# Minibinder edits against adenosylcobinamide kinase

The target is adenosylcobinamide kinase from an unclassified Elusimicrobiota bacterium.

Target sequence: MSEFILITGGARSGKSTYARLRGEALPGPRTYVATCPVAFDAEMDARIASHKKDRDPKIWQTIEELKELPAVISQLHIQKVILVDCLTLWLYNFMREAKAGKLTFDEDMAKACCLELAEAARNFPGTILVITNELGSGIVPIVPAGRMYRDMVGRCNQILASAANEVVLTVCGQALKIKG

Starting binder: SAADRERDEYEKEARRILDKMERALAEGGDPDLIEDYAFRAAVIILHGGTDDPDIVSRLKRLWEEFEEQQ

Backbone model:
């Protein structure tokens, strides 16, 4: 029985811990898909190492996939649990690649990517957990592209939430089911 | 705590990107590269929930300097 669960919240709200523990409570095998961008800077190793410290490699297989989430989800059909961490960096990866090529990644393109992801998530035969962020309640960035990113994430969260069977908001380390 | 270490890593990354942005501005570097550094710093601030006023104000100052040069 397939289940698509979207988990959202602010910085340090407990999203990642909640998602990990939720996935660990289900039967395996389990795959953690990291969208952590190599291109924040070539020196992102410390952040990756910190996230790996919290996951038991006997319980979670870890793969890194910056962009091709629908394809990866389809390839992981043997897995009972997929945890994607996270949608917001996934969208950032598209924006970074487009900027490097002097192209635009706009809201319509993001919508198309999110619809494709939603379809793959709904078709996954196990449980898929997707972590995203509530960026709209933070400091408004002075950089226009930062504002565009914030708004794009908010709209894409709505698309994913519409497709999800369950949506969980984490706040103060507590989980509130807002859909499902 | 893991949450404190994560915040610290985001702040460190933001400062590292801002150092690169500032250096590129001082050297009259490629405007596309400078704008990219500014965008990356903004995303790190948003995603990490960074509220350190020195980091936020530094991005503001460097961005305004960049806009003046354009």
């Amino acid at each position: 029985m397939s289940e698509f669960i979207l988990i959202t919240g602010g910085a340090r709200s407990g999203k990642s811990t909640y998602a990990r523990l939720r996935g660990e409570a289900l039967p395996g095998p389990r795959t953690y898909v990291a969208t952590c961008p190599v291109a924040f800077d070539a020196e992102m190793d410390a952040r990756i190492a910190s996230h790996k410290k919290d996951r038991d490699p006997k319980i979670w297989q870890t793969i890194e996939e910056l962009k091709e989430l629908p394809a990866v989800i389809s390839q992981l059909h043997i897995q009972k649990v997929i945890l994607v961490d996270c949608l917001t960096l996934w969208l950032y990866n598209f924006m970074r690649e487009a900027k490097a090529g002097k192209l635009t990644f706009d809201e319509d393109m993001a919508k198309a990517c999110c619809l494709e992801l939603a379809e793959a998530a709904r078709n996954f035969p196990g449980t898929i957990l997707v972590i995203t962020n509530e960026l709209g309640s933070g400091i408004v960035p002075i950089v226009p592209a930062g504002r565009m990113y914030r708004d794009m994430v908010g709209r894409c969260n709505q698309i994913l939430a519409s497709a999800a069977n369950e949506v969980v908001l984490t706040v103060c380390g507590q989980a509130l089911k807002i859909k499902g | 705590s893991a949450a404190d270490r994560e915040r610290d890593e985001y702040e460190k990354e933001a400062r590292r990107i801002l150092d690169k942005m500032e250096r590129a501005l001082a050297e009259g570097g490629d405007p596309d590269l400078i704008e990219d550094y500014a965008f990356r710093a903004a995303v790190i601030i948003l995603h990490g929930g960074t509220d350190d006023p020195d980091i936020v104000s530094r991005l503001k100052r460097l961005w305004e300097e960049f806009e003046e040069q354009q």

All structures and binding effects here are computed, not measured.

## K20→R + K60→F + W63→M

How do these edits in helices 1 and 3 affect the starting binder?

Predicted affinity decreases sharply. R20 adds a salt bridge to target E43, and F60 still touches target I142. However, M63 loses the tryptophan's contact with target P144, and binder Y10 releases target R47. A broad ring may cover the target's I142–P144 patch better.

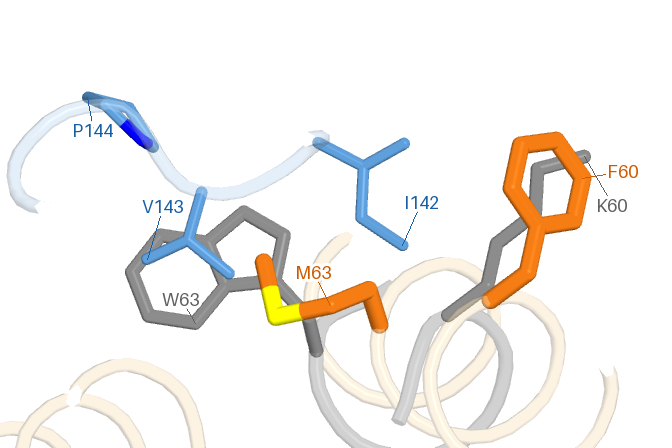
W63→M and K60→F beside target I142, V143 and P144, with old side chains gray, new ones orange and target residues blue. Only one of the repeated predictions is pictured each time, with dashes for its possible hydrogen bonds; only those that persist from model to model count as bonds in the text.

## D36→Y + A38→R + R40→L

What follows from three edits along helix 2?

The variant is expected to be a much weaker binder, and it has no reliable modelled placement. The edits remove salt bridges from D36 to target R96 and from R40 to target D41, and put a bulky charge where A38 met target V143. Any of these could be responsible.

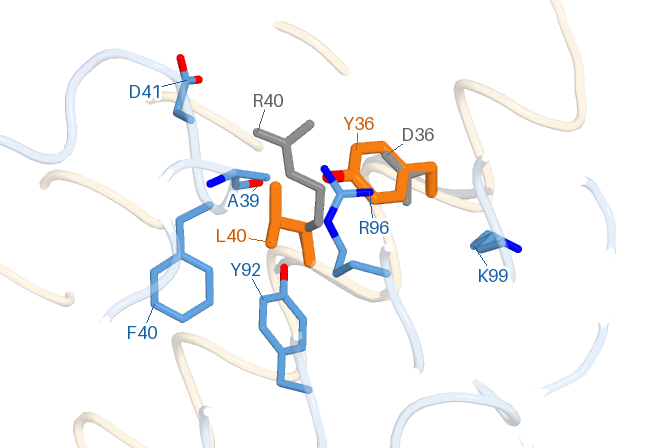
R40→L and D36→Y, overlaid on the earlier pose, near target F40, D41, R96 and K99.

## V43→I + L59→F

What does extra hydrophobic bulk do in helices 2 and 3?

It is predicted to diminish binding. I43 touches target Y92 and Y149 just as valine did, and F59 adds target I142 to its V143 contact. Binder A38 and E64 lose their hold on that same pair, suggesting that the larger residues disturb the fit.

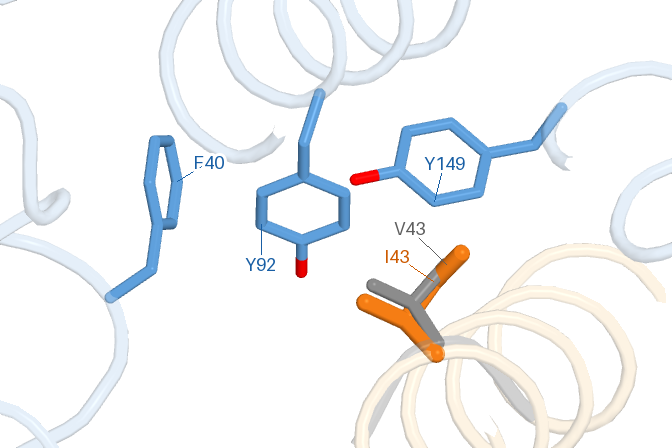
V43→I beside target F40, Y92 and Y149.

## R16→E + F39→L + T50→E

How do two glutamates and a leucine fare?

The combination is computed to be unfavorable. In helix 1, E16 replaces a salt bridge to target E43 with likely repulsion. In helix 2, L39 retains target Y92, M95 and A145 but no longer reaches R96. E50, in the loop, only grazes the target.

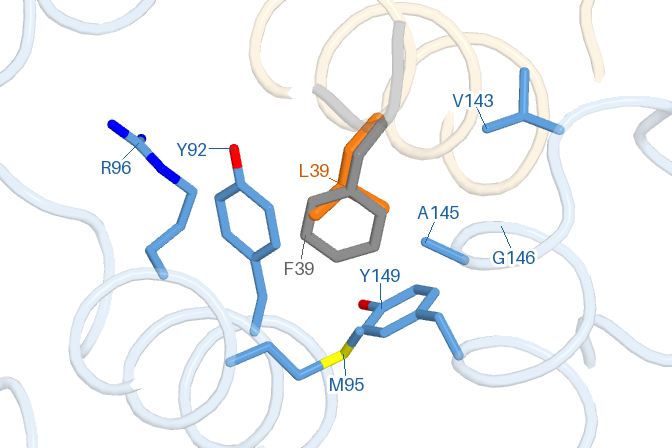
F39→L among target Y92, M95, R96 and A145.

## R40→N + E64→L

What happens when two charged positions become uncharged?

The pair is predicted to be neutral, so the starting binder remains the running best. N40 gives up the salt bridge to target D41 but hydrogen-bonds to target Y92 and the F40 backbone, perhaps an even trade. L64 touches target I142 as glutamate did.

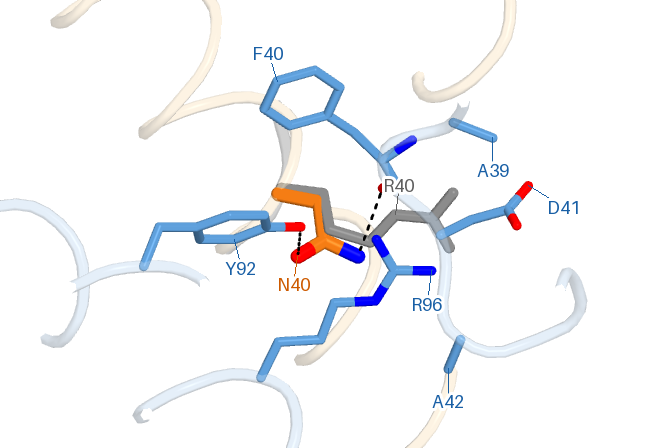
R40→N near target F40, D41, Y92 and R96.

## I17→M + D32→S + L46→T

What comes of one edit in helix 1 and two in helix 2?

Predicted affinity decreases. S32 exchanges a salt bridge to target K102 for a hydrogen bond to K99. T46 touches target L135 instead of P141, and its short polar side chain may suit this hydrophobic surface poorly. M17 makes only marginal contact.

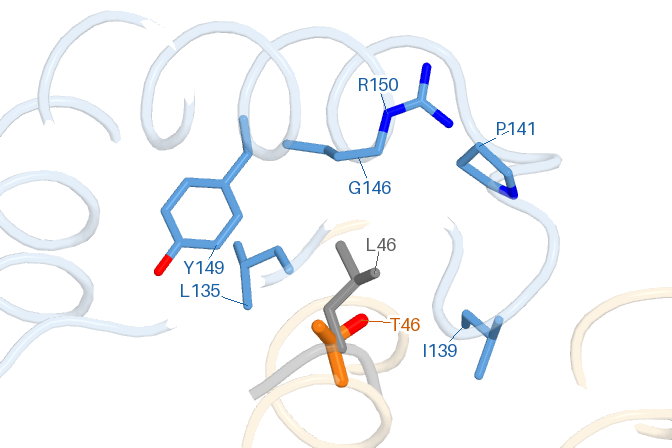
L46→T near target L135, I139 and P141.

## A42→D + H47→N

How does helix 2 respond to an aspartate and an asparagine?

The pair is predicted to boost binding and becomes the running best. Where alanine touched only target V143, D42 nestles against P141, I142, V143 and G146 and hydrogen-bonds to the I142 and V143 backbone. Exposed backbone NH groups probably explain why a carboxylate suits such a hydrophobic loop. N47 keeps histidine's hydrogen bond to target T88 and adds one to Y149. The two contributions cannot be separated.

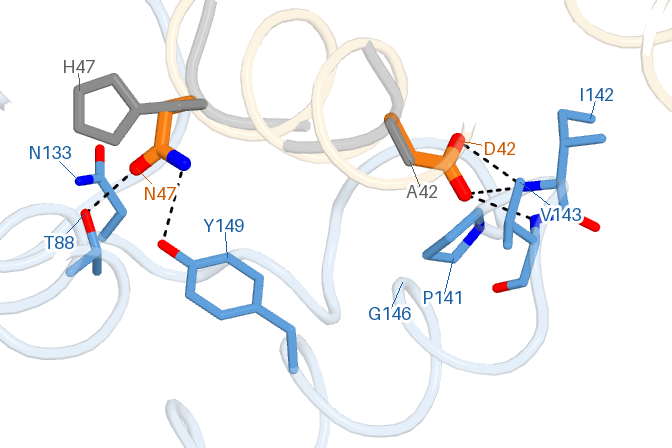
H47→N and A42→D with target T88, P141, I142, V143 and Y149.

## R5→K + K60→E

What do these charged substitutions in helices 1 and 3 do?

Predicted affinity holds steady, and neither edit is kept. K5 loses a salt bridge to target D54 and lies near target K53, while E60 still rests on target I142. Neither original side chain seems essential.

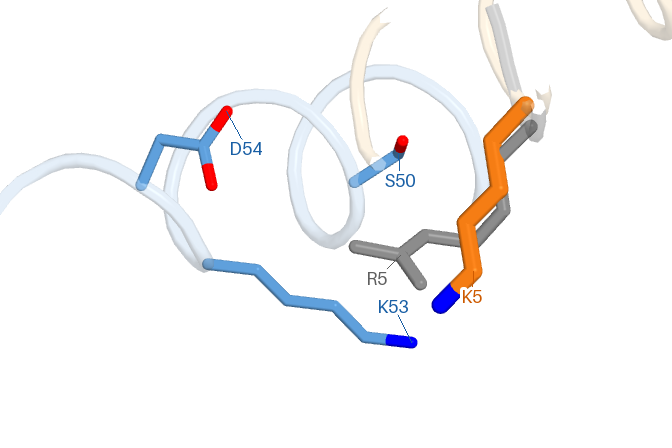
R5→K near target S50, K53 and D54.

## R7→M + E13→L + I45→R

How do two hydrophobic residues in helix 1 and an arginine in helix 2 fare?

The variant is expected to be a stronger binder, and all three edits join the running best. M7 touches target R12 without arginine's like charge, and L13 meets target M44 where glutamate met F40. Isoleucine at 45 only brushed target I139, whereas R45 lies along I139 and I142 and hydrogen-bonds to the V140 backbone. Its long stem and polar tip plausibly suit both features of this loop.

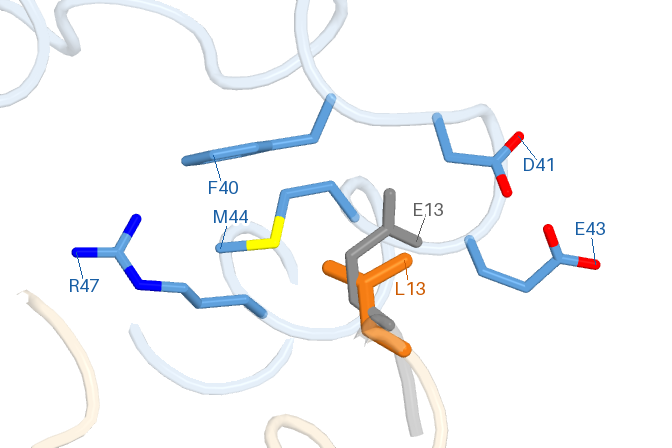
E13→L near target F40, M44 and R47.

## M7→R + R40→Q + K60→E

What if arginine returns to position 7 alongside two other edits?

The set is predicted to be neutral and is not carried forward. R7 again sits by the like-charged target R12, hinting that M7 contributed little to the previous gain. Q40 keeps target F40 and R96 but loses Y92 and the backbone hydrogen bond. E60 still contacts target I142.

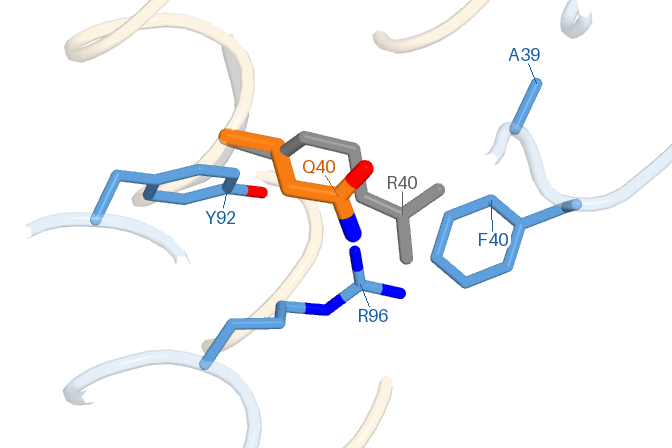
R40→Q beside target F40, Y92 and R96.

## A3→M + I17→Q + R45→K

What is the effect of lysine at 45 with two helix 1 edits?

Together they are predicted to be deleterious. K45 preserves the hydrogen bond to target V140 but loses I142, and neighboring L46 slips off target L135 and G146. M3 gains contact with target R12, and Q17 remains peripheral. Arginine's larger head may matter beyond its charge.

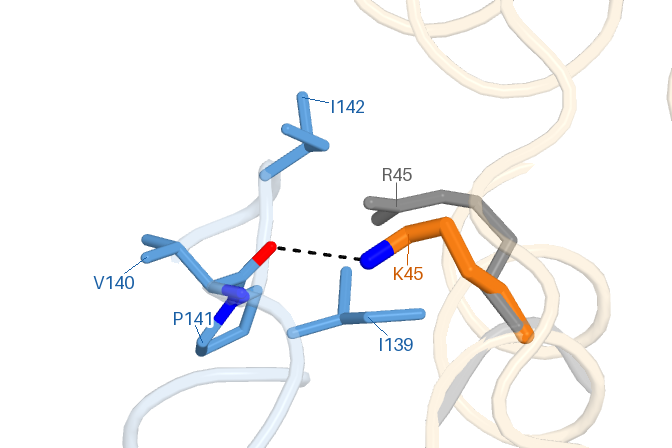
R45→K along target I139, V140, P141 and I142.

## A38→I + D42→I + G48→V

What do three branched side chains do in helix 2?

They are computed to be highly unfavorable. I42 retains only target V143 and cannot make aspartate's backbone hydrogen bonds, while I38 finds no stable partner. V48 loses glycine's backbone hydrogen bond to target R12. Hydrophobicity apparently cannot replace these polar links.

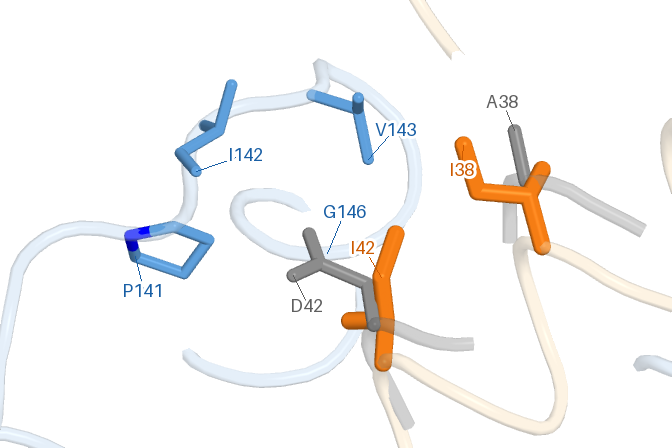
D42→I and A38→I beside target P141, I142, V143 and G146.

## E9→I + G48→F + G49→Y

How do aromatics at the end of helix 2 fare with an isoleucine in helix 1?

The variant is expected to be a weaker binder. All three gain packing: I9 against target H51, F48 against F40, and Y49 against A11 and I139. Yet both glycines' backbone hydrogen bonds to target R12 disappear, which may outweigh the gains.

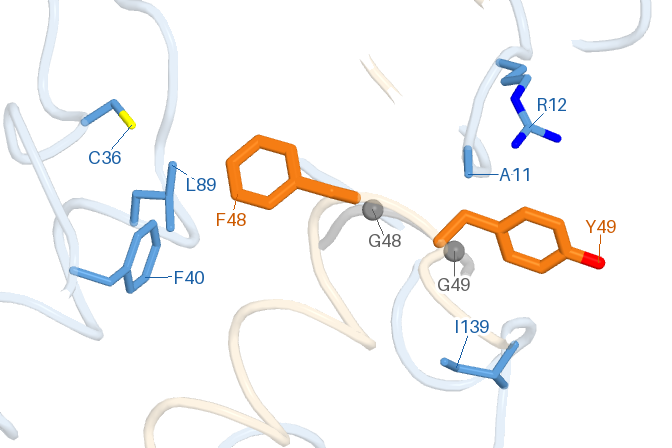
G49→Y and G48→F near target A11, R12, F40 and I139.

## L46→P + L59→D

What happens when leucines in helices 2 and 3 are replaced?

Predicted affinity decreases steeply. L46 was cradled by target L135, I139, P141, G146 and Y149, whereas P46 only skims N133 and L135 and may distort its helix. D59 nearly loses target I142, placing a charge in a probably hydrophobic environment.

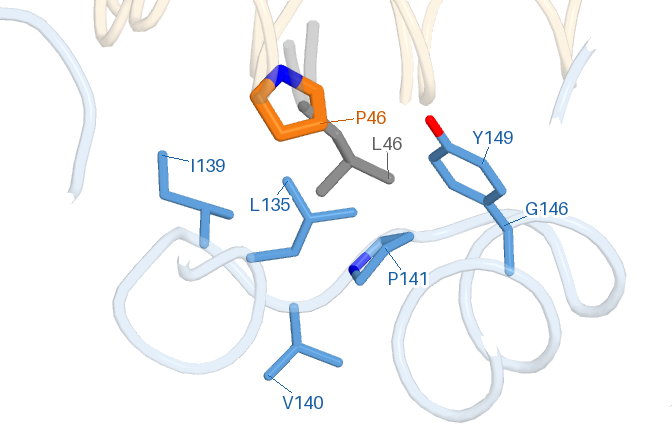
L46→P among target L135, I139, P141, G146 and Y149.

## K12→R + Y37→L

What do these edits in helices 1 and 2 change?

They are predicted to be neutral and are not retained. Neither position makes lasting contact with the target before or after, which fits the outcome.

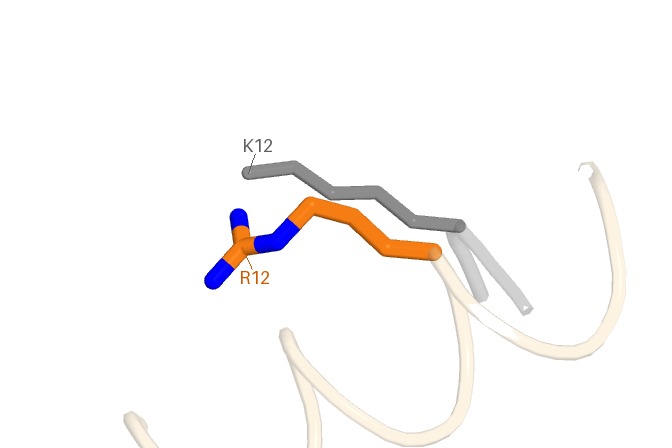
K12→R, with no target residue near enough to show.

## R16→N + R40→D + N47→I

How does this mix of polar, acidic and hydrophobic replacements fare?

Predicted affinity is essentially unchanged, so the running best stands. D40 turns likely repulsion from target R96 into a salt bridge and hydrogen-bonds to Y92. I47 trades hydrogen bonds to target T88 and Y149 for packing against T88 and L89. N16 stays marginal. Gains and losses may cancel.

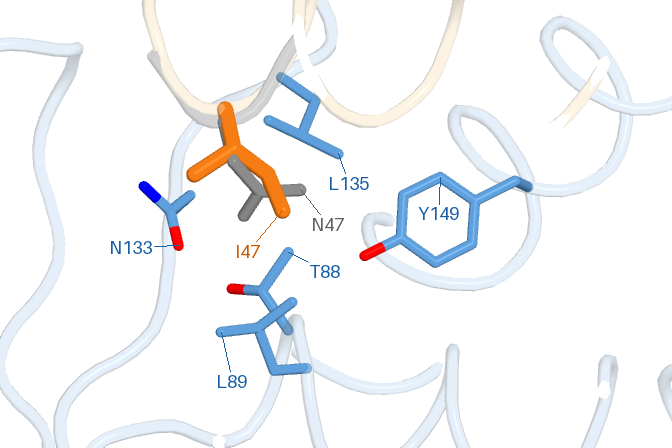
N47→I near target T88, L89 and Y149.

## The overall best design

The best design carries R7→M + E13→L + A42→D + I45→R + H47→N. It is expected to be a much stronger binder than the start, with a confidently predicted interface.

Final binder: SAADREMDEYEKLARRILDKMERALAEGGDPDLIEDYAFRADVIRLNGGTDDPDIVSRLKRLWEEFEEQQ

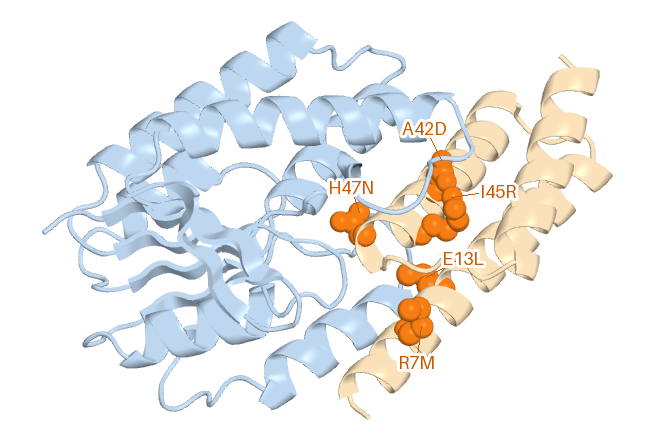
The final complex, with the target pale blue, the binder pale orange and changed side chains as orange spheres.

## What this target wants

Because edits came in groups, preferences at single positions are inferences. The predictions favor a helix 2 that engages both the backbone and the side chains of the target's I139–V143 loop, with aspartate at binder position 42, arginine at 45 and leucine at 46. Binder F39 and V43 supply hydrophobic packing around target Y92 and Y149, while L59 and W63 cover target I142–P144.

Glycines at binder positions 48 and 49 preserve backbone hydrogen bonds to target R12, and acidic D32, E35 and D36 complement target K102, K99 and R96. Binder N47 and L13 accompany predicted gains, although 47 also accepts isoleucine in one combination. Position 40 tolerates several polar residues, and 60 accepts either charge.

The predictions disfavor extra bulk at 38, 48 and 49, a hydrophobic replacement for D42, threonine or proline at 46, and phenylalanine or aspartate at 59.